The surface this nanobody covers on the antirestriction protein ArdA, from Bacillota, combines strands bearing aromatic and acidic side chains with a neighbouring helix and loops. All structures and binding effects described here come from evaluating computer-generated models, and none has been measured.

Target sequence, possibly a single domain: MRIYIANIGKYNEGELVGAWFTPPVDYDEMTERIGLNDRYEEYAIHDYELPFEIDEYTPIEEVNRLCAIVEDLPEDIQDELSELLCCFSSIEDIRVIKRNPINKVKNG

Starting nanobody: QLQLVESGGGLVQAGGSLRLSCTASGRAIYMGWFRQGPGKEREFVALIRRFGPNTYYADSVKGRFTISRDNAKNTLYLQMNSLKSEDTAVYYCAADDGSSDYGNEADYWGKGTRVTVSS

Numbering runs sequentially along each chain, without an antibody numbering scheme. Mutations are always in the nanobody, and target residues are labelled as such. Each mutant is made from and compared with the reference, the best design so far, which is initially the starting nanobody.

## Mutant 1: N54Y and G98W

N54 only grazes target Y11 and E56, and G98 brushes target Y4 and W20. The N54Y/G98W mutant gives a predicted loss of affinity and is set aside. It cannot be placed confidently on the target. There may be too little room for an added ring, though either mutation could be responsible.

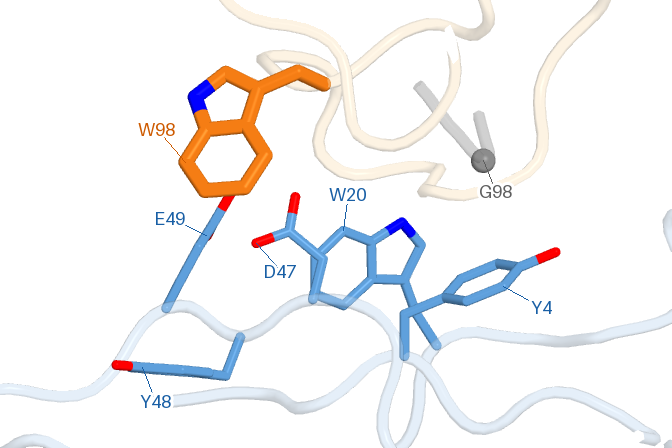
G98W near target Y4 and W20, with the mutant laid onto the earlier design's pose; close-ups show old side chains gray, new ones orange and target residues blue. Here and below, any dashes link polar atoms that lie close in one sampled model; some don't hold up in repeat predictions, and the text doesn't count them.

## Mutant 2: R49L and D97T

R49 rests against target H46, hydrogen-bonds to it and forms a salt bridge with target E56, while D97 makes a backbone hydrogen bond to target W20. Consider R49L with D97T, which is expected to worsen binding and is dropped. No reliable pose emerges. Leucine cannot make arginine's polar bonds, but the pair does not reveal whether that is the cause.

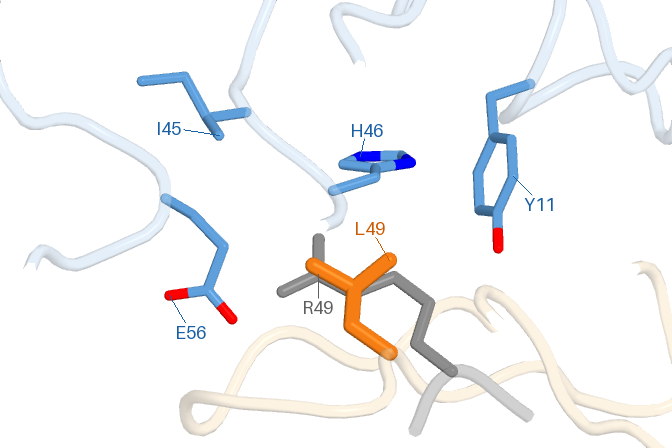
R49L beside target Y11, I45, H46 and E56.

## Mutant 3: I29L and R50Y

I29, in the first binding loop, nestles among target Y4, W20, H46 and D47, while R50 scarcely reaches target D47. When I29L and R50Y are applied, modelled binding weakens, so the reference stands. The bound arrangement is uncertain; either leucine's different branching or tyrosine's ring might fit poorly.

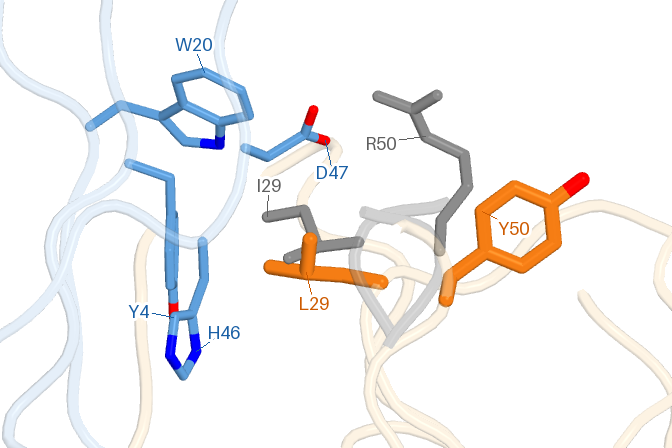
I29L and R50Y with target Y4, W20, H46 and D47.

## Mutant 4: Y30R

Y30 lies against target Y4, Y11, L16 and H46, and hydrogen-bonds to that histidine. Relative to the reference, Y30R is predicted to be detrimental to binding and is not kept. No dependable pose is found, but a flexible, charged side chain plausibly suits this largely aromatic, nonpolar patch poorly.

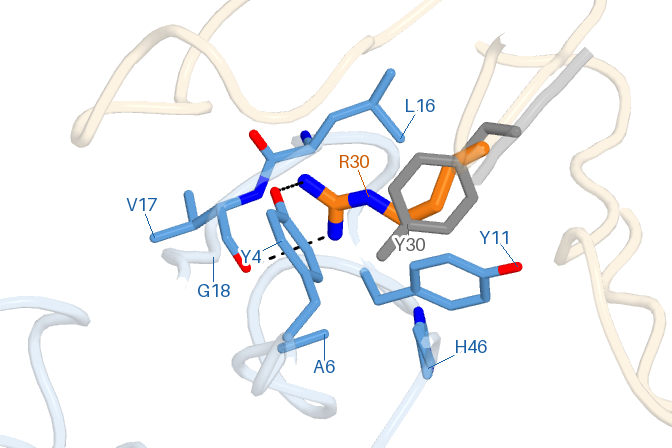
Y30R among target Y4, Y11, L16 and H46.

## Mutant 5: Y30L and D97F

Y30L removes the ring from that same patch, and D97F alters the residue whose backbone bonds to target W20. The result is a predicted affinity loss, and both are discarded. The model cannot settle on a placement. Hydrophobicity alone may be insufficient at position 30, although D97F clouds that reading.

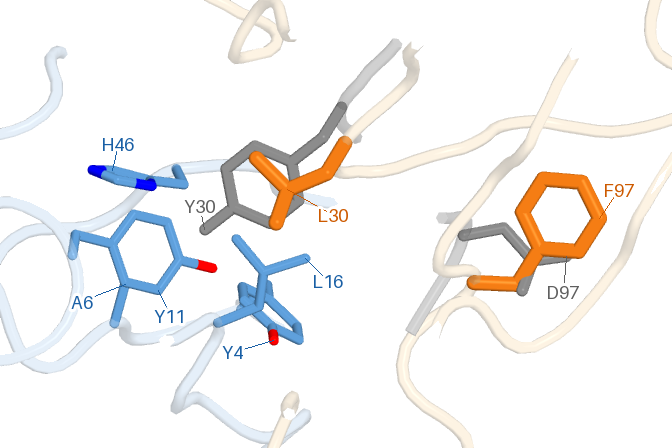
Y30L and D97F with target Y4, Y11, L16 and H46.

## Mutant 6: Y30I and F51R

Y30 and F51 both touch target H46, with F51, in the second binding loop, also covering target Y48, D55 and E56. Consider Y30I with F51R, which is computed to worsen binding and is rejected. Without a trustworthy pose, we cannot tell whether arginine reaches the nearby acids. Losing either ring could cost packing.

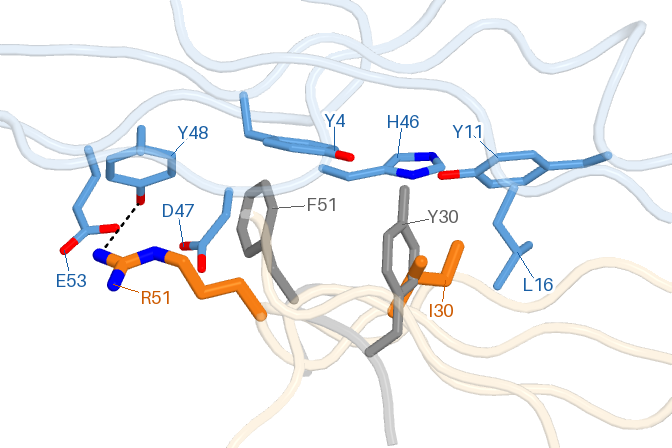
F51R and Y30I with target Y4, Y11, H46, D47 and Y48.

## Mutant 7: Y30W

Y30W enlarges the ring that meets target Y4, Y11, L16 and H46. When it is applied, binding is expected to weaken, so tyrosine stays. The new contacts are unresolved. Tryptophan may be too large, or unable to reproduce the hydrogen bond to target H46.

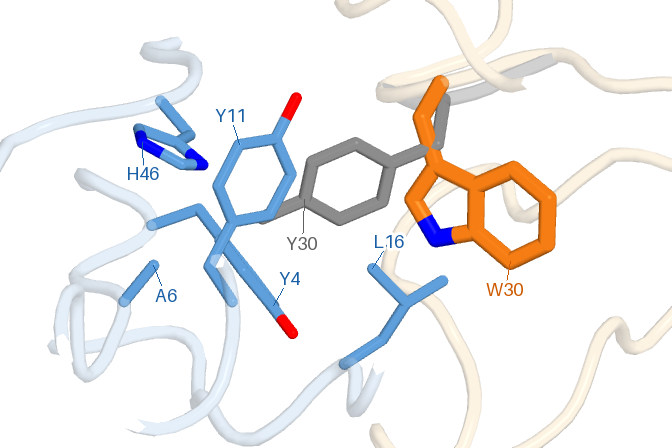
Y30W, laid onto the earlier design's pose, near target Y4, Y11, L16 and H46.

## Mutant 8: I29L and Y30F

I29 and Y30 share contacts with target Y4 and H46. The conservative pair I29L and Y30F is predicted to harm binding relative to the reference, which remains in place. There is no convincing pose. Phenylalanine lacks the hydroxyl that bonds to target H46, a possible cause, but I29L may contribute too.

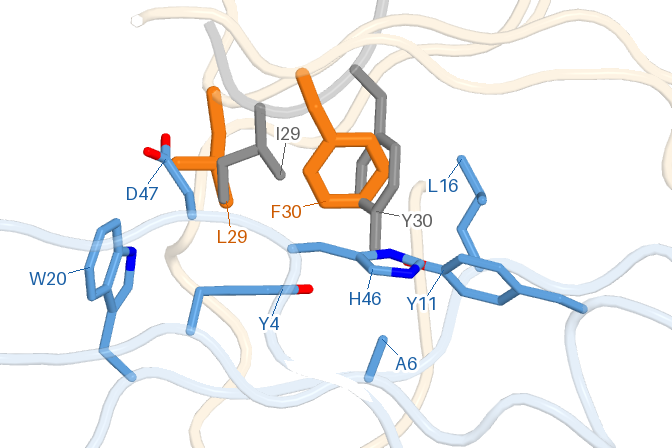
Y30F and I29L with target Y4, Y11, W20 and H46.

## Mutant 9: R49D and N54I

R49D reverses the charge paired with target E56, and N54I makes a marginal contact with target Y11 and E56 nonpolar. This mutant shows a computed loss of affinity and is dropped. Its placement is unreliable, though repulsion between aspartate and target E56 is conceivable.

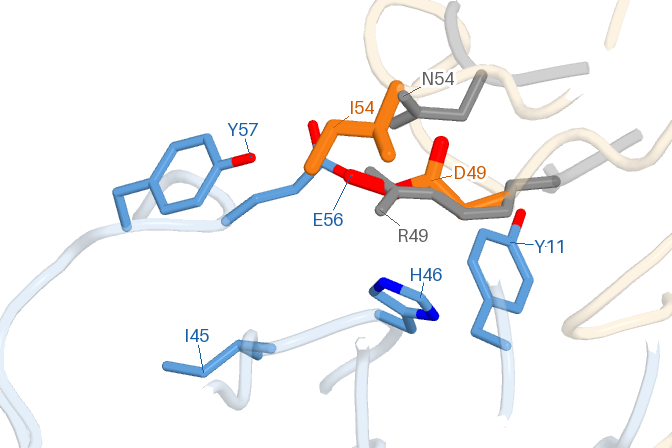
R49D and N54I near target Y11, H46 and E56.

## Mutant 10: R49H

R49 engages target H46 and E56 through a long, charged side chain. Consider R49H alone, which is predicted to worsen binding and is not retained. The modelling leaves its contacts uncertain. A rigid ring may surrender the salt bridge while still taking up considerable room.

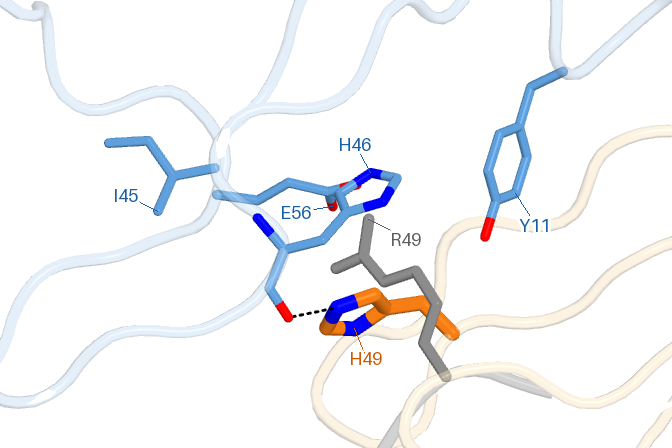
R49H beside target Y11, I45, H46 and E56.

## Mutant 11: R49A

R49A cuts the side chain bonded to target H46 and E56 down to a methyl group. With this mutation, modelled binding strengthens greatly, and the mutant becomes the reference.

A49 still touches target H46, but arginine's polar bonds disappear, as does D97's bond to target W20. In exchange, R50 settles against target D47, and F51 gains contact with target I54 and a backbone-to-backbone hydrogen bond with target H46. A very small residue probably lets the loop approach the target strand, which the larger leucine, aspartate and histidine may not allow. A salt bridge can be worth less than the space it occupies.

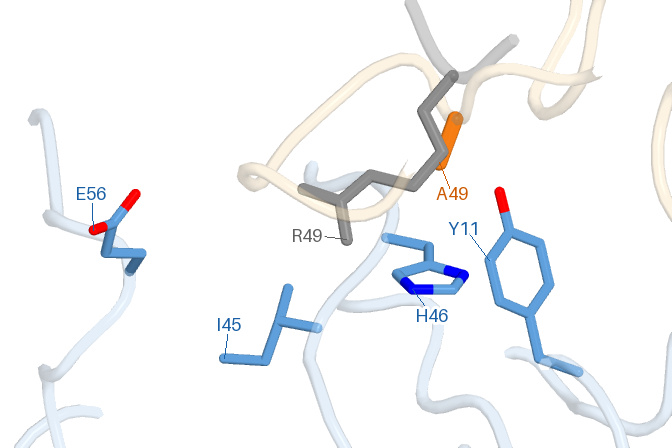
R49A beside target Y11, I45, H46 and E56.

## Mutant 12: F51V and N54S

F51 now contacts target I45, H46, Y48, I54, D55 and E56, while N54 touches and hydrogen-bonds to target Y11 and H46. F51V with N54S is predicted to benefit binding relative to the reference, and both are carried forward.

V51 keeps the backbone bond to target H46 and trades target I54 for target D47. S54 preserves asparagine's contacts and adds a hydrogen bond to target E56. Nanobody Y56 reaches target E13, while P53 leaves target E56. Compact side chains may seat the loop better, but neither mutation can be credited alone.

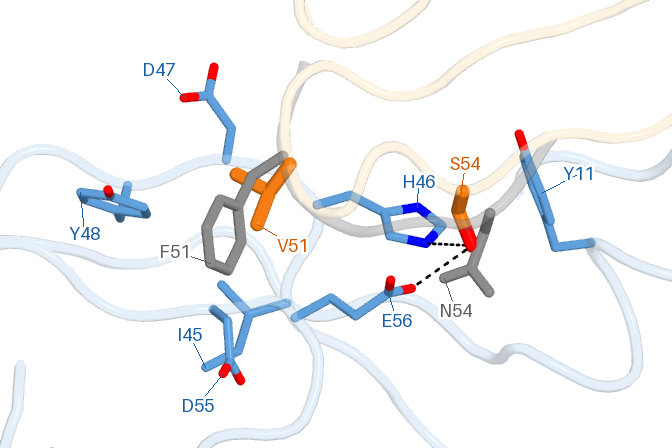
F51V and N54S with target Y11, H46, D47 and E56.

## Mutant 13: P53K

P53 now has no consistent contact with the target. The P53K mutant gives roughly equal predicted affinity, leaving the reference unchanged. Lysine finds no steady partner either. R50 loses its packing against target D47, and S54 its packing against target Y11 and bond to target E56. The contacts do not explain why these losses cost so little.

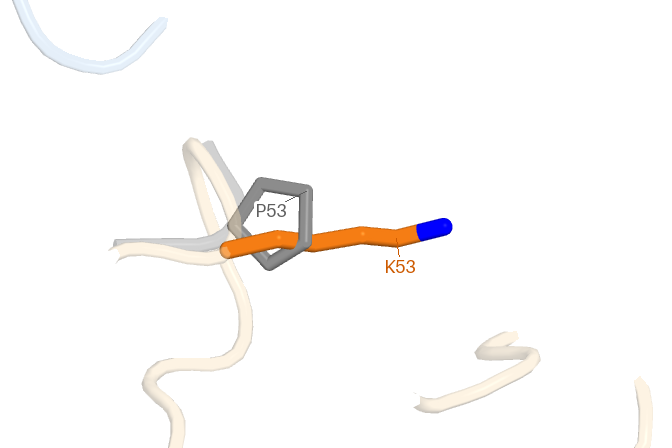
P53K, with no target residue close enough to be drawn.

## Mutant 14: R27N

R27 forms a salt bridge with target D47 and a hydrogen bond to the backbone of target Y48. Consider R27N, which is expected to worsen binding severely, so arginine stays. No credible pose remains. Shorter and uncharged, asparagine probably cannot replace what appears to be an anchor.

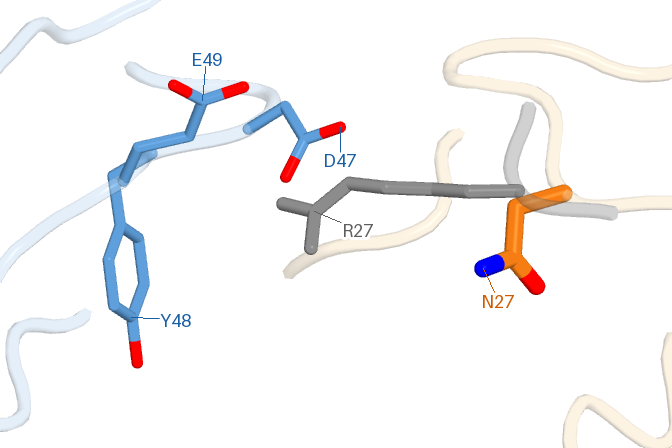
R27N near target D47, Y48 and E49.

## Mutant 15: P53N

P53N puts an amide in place of the proline, which lacks a steady target partner. When it is applied, predicted binding persists about unchanged, and the reference is kept. N53 likewise makes no lasting contact, and S54 loses hydrogen bonds to target H46 and E56, suggesting that those bonds contribute little.

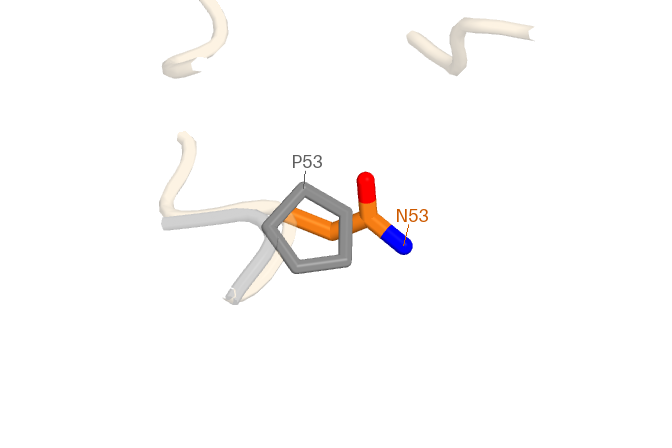
P53N, with no target residue near enough to show.

## Mutant 16: A49L and Y56H

A49 touches target H46, and Y56 lies along target Y11, N12, E13 and G14, at the end of the helix. A49L with Y56H is predicted to be highly detrimental to binding and is discarded.

L49 still meets target H46, but V51 loses its backbone bond there and its contact with target I45, while R50 no longer rests on target D47. H56 covers only target Y11 and N12, bonding to the latter's backbone. Renewed bulk at position 49 may push the loop away, consistent with earlier mutants, although Y56H could share the blame.

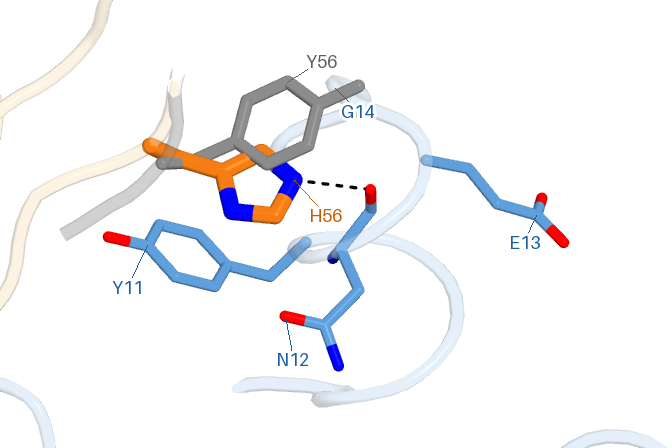
Y56H against target Y11, N12, E13 and G14.

## Mutant 17: D96V and G103M

In the third binding loop, D96 leans on target L16, and G103 just skims target L16 and V17. The D96V/G103M mutant yields a predicted affinity gain and becomes the reference. Both V96 and M103 press against target L16. Nonpolar neighbours probably suit that leucine better than a carboxylate and a glycine, though their separate contributions are unknown.

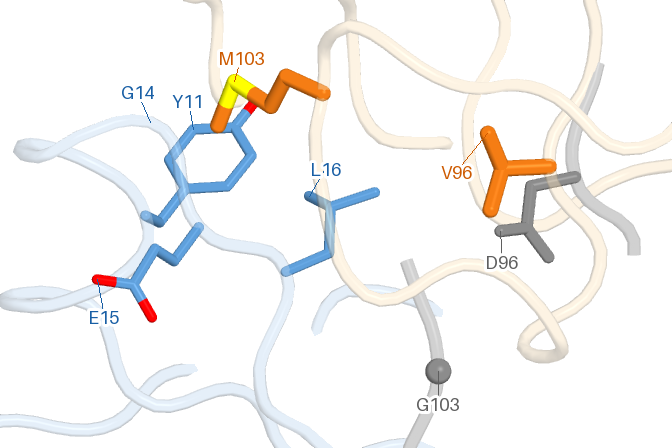
G103M and D96V near target E15 and L16, with the old binder laid onto the new pose.

## Mutant 18: D101G

D101 makes only glancing contact with target L16. Consider D101G, which is expected to leave binding much the same and is not adopted. G101 forms a backbone-to-backbone hydrogen bond with target L16, and S100 bonds to the backbone of target G18. The cost of ordering a more flexible loop may offset these additions.

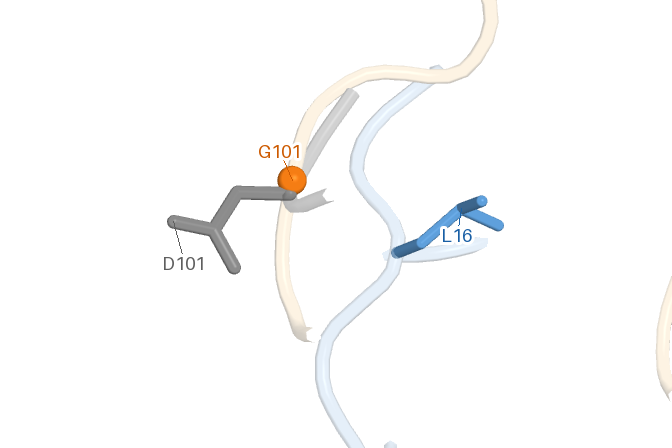
D101G beside target L16.

## Mutant 19: V51H

V51 lies against target I45 through Y48, D55 and E56, with its backbone bonded to target H46. When V51H is applied, computed binding weakens, so valine stays. H51 retains that bond and adds others to the backbones of target I54 and E56. However, it loses contact with target D47, and R50 loses a backbone-to-backbone bond with target H46. The polar ring may disturb the loop's fit more than its new bonds repay.

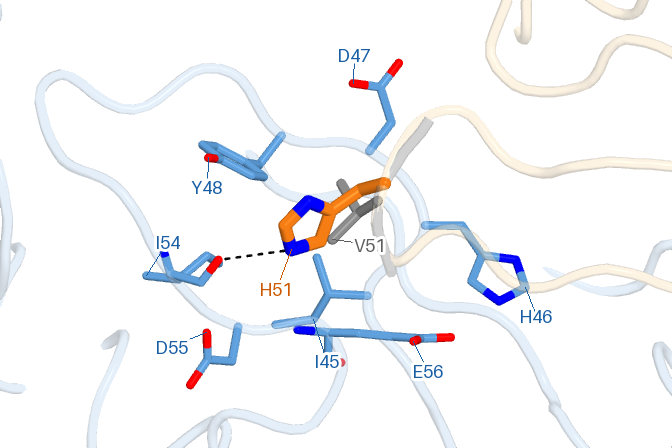
V51H among target H46, D47, Y48, I54 and E56.

## What the predictions favor

The best design carries R49A, F51V, N54S, D96V and G103M. It is predicted to bind far better than the start, with moderate confidence in its modelled interface.

Final nanobody: QLQLVESGGGLVQAGGSLRLSCTASGRAIYMGWFRQGPGKEREFVALIARVGPSTYYADSVKGRFTISRDNAKNTLYLQMNSLKSEDTAVYYCAAVDGSSDYMNEADYWGKGTRVTVSS

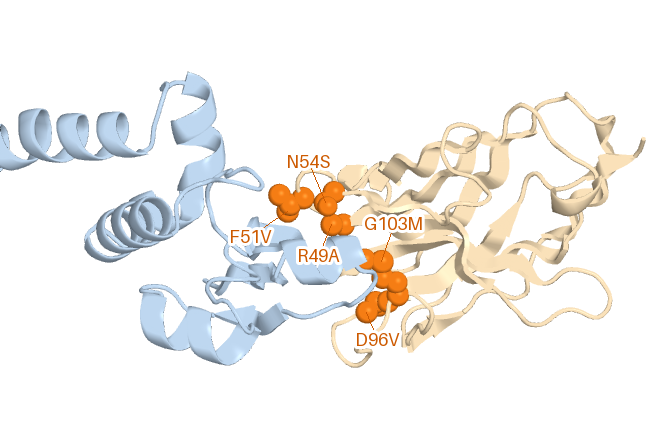
The final complex, with the target pale blue, the binder pale orange and side chains that differ from the start as orange spheres.

The predictions favor a binder organized around target H46 and D47. In the first loop, that means arginine at 27 to pair with target D47 and tyrosine at 30 to fill the aromatic patch and bond to target H46. Isoleucine at 29 supplies nonpolar packing, although its replacement is tested only in pairs.

In the second loop, the clearest preference is for a tiny residue at 49, apparently allowing the backbones of R50 and V51 to pair with target H46. Compact valine at 51 and serine at 54 are favored together, with Y56 covering the end of the target helix. Nonpolar residues at 96 and 103, also favored together, join nanobody L47 around target L16. Positions 53 and 101 tolerate the substitutions tried.

The models argue against bulk at 49, histidine at 51, and replacing R27 or Y30. They also discourage adding hydrogen bonds at the expense of a close fit between the second loop and the target strand.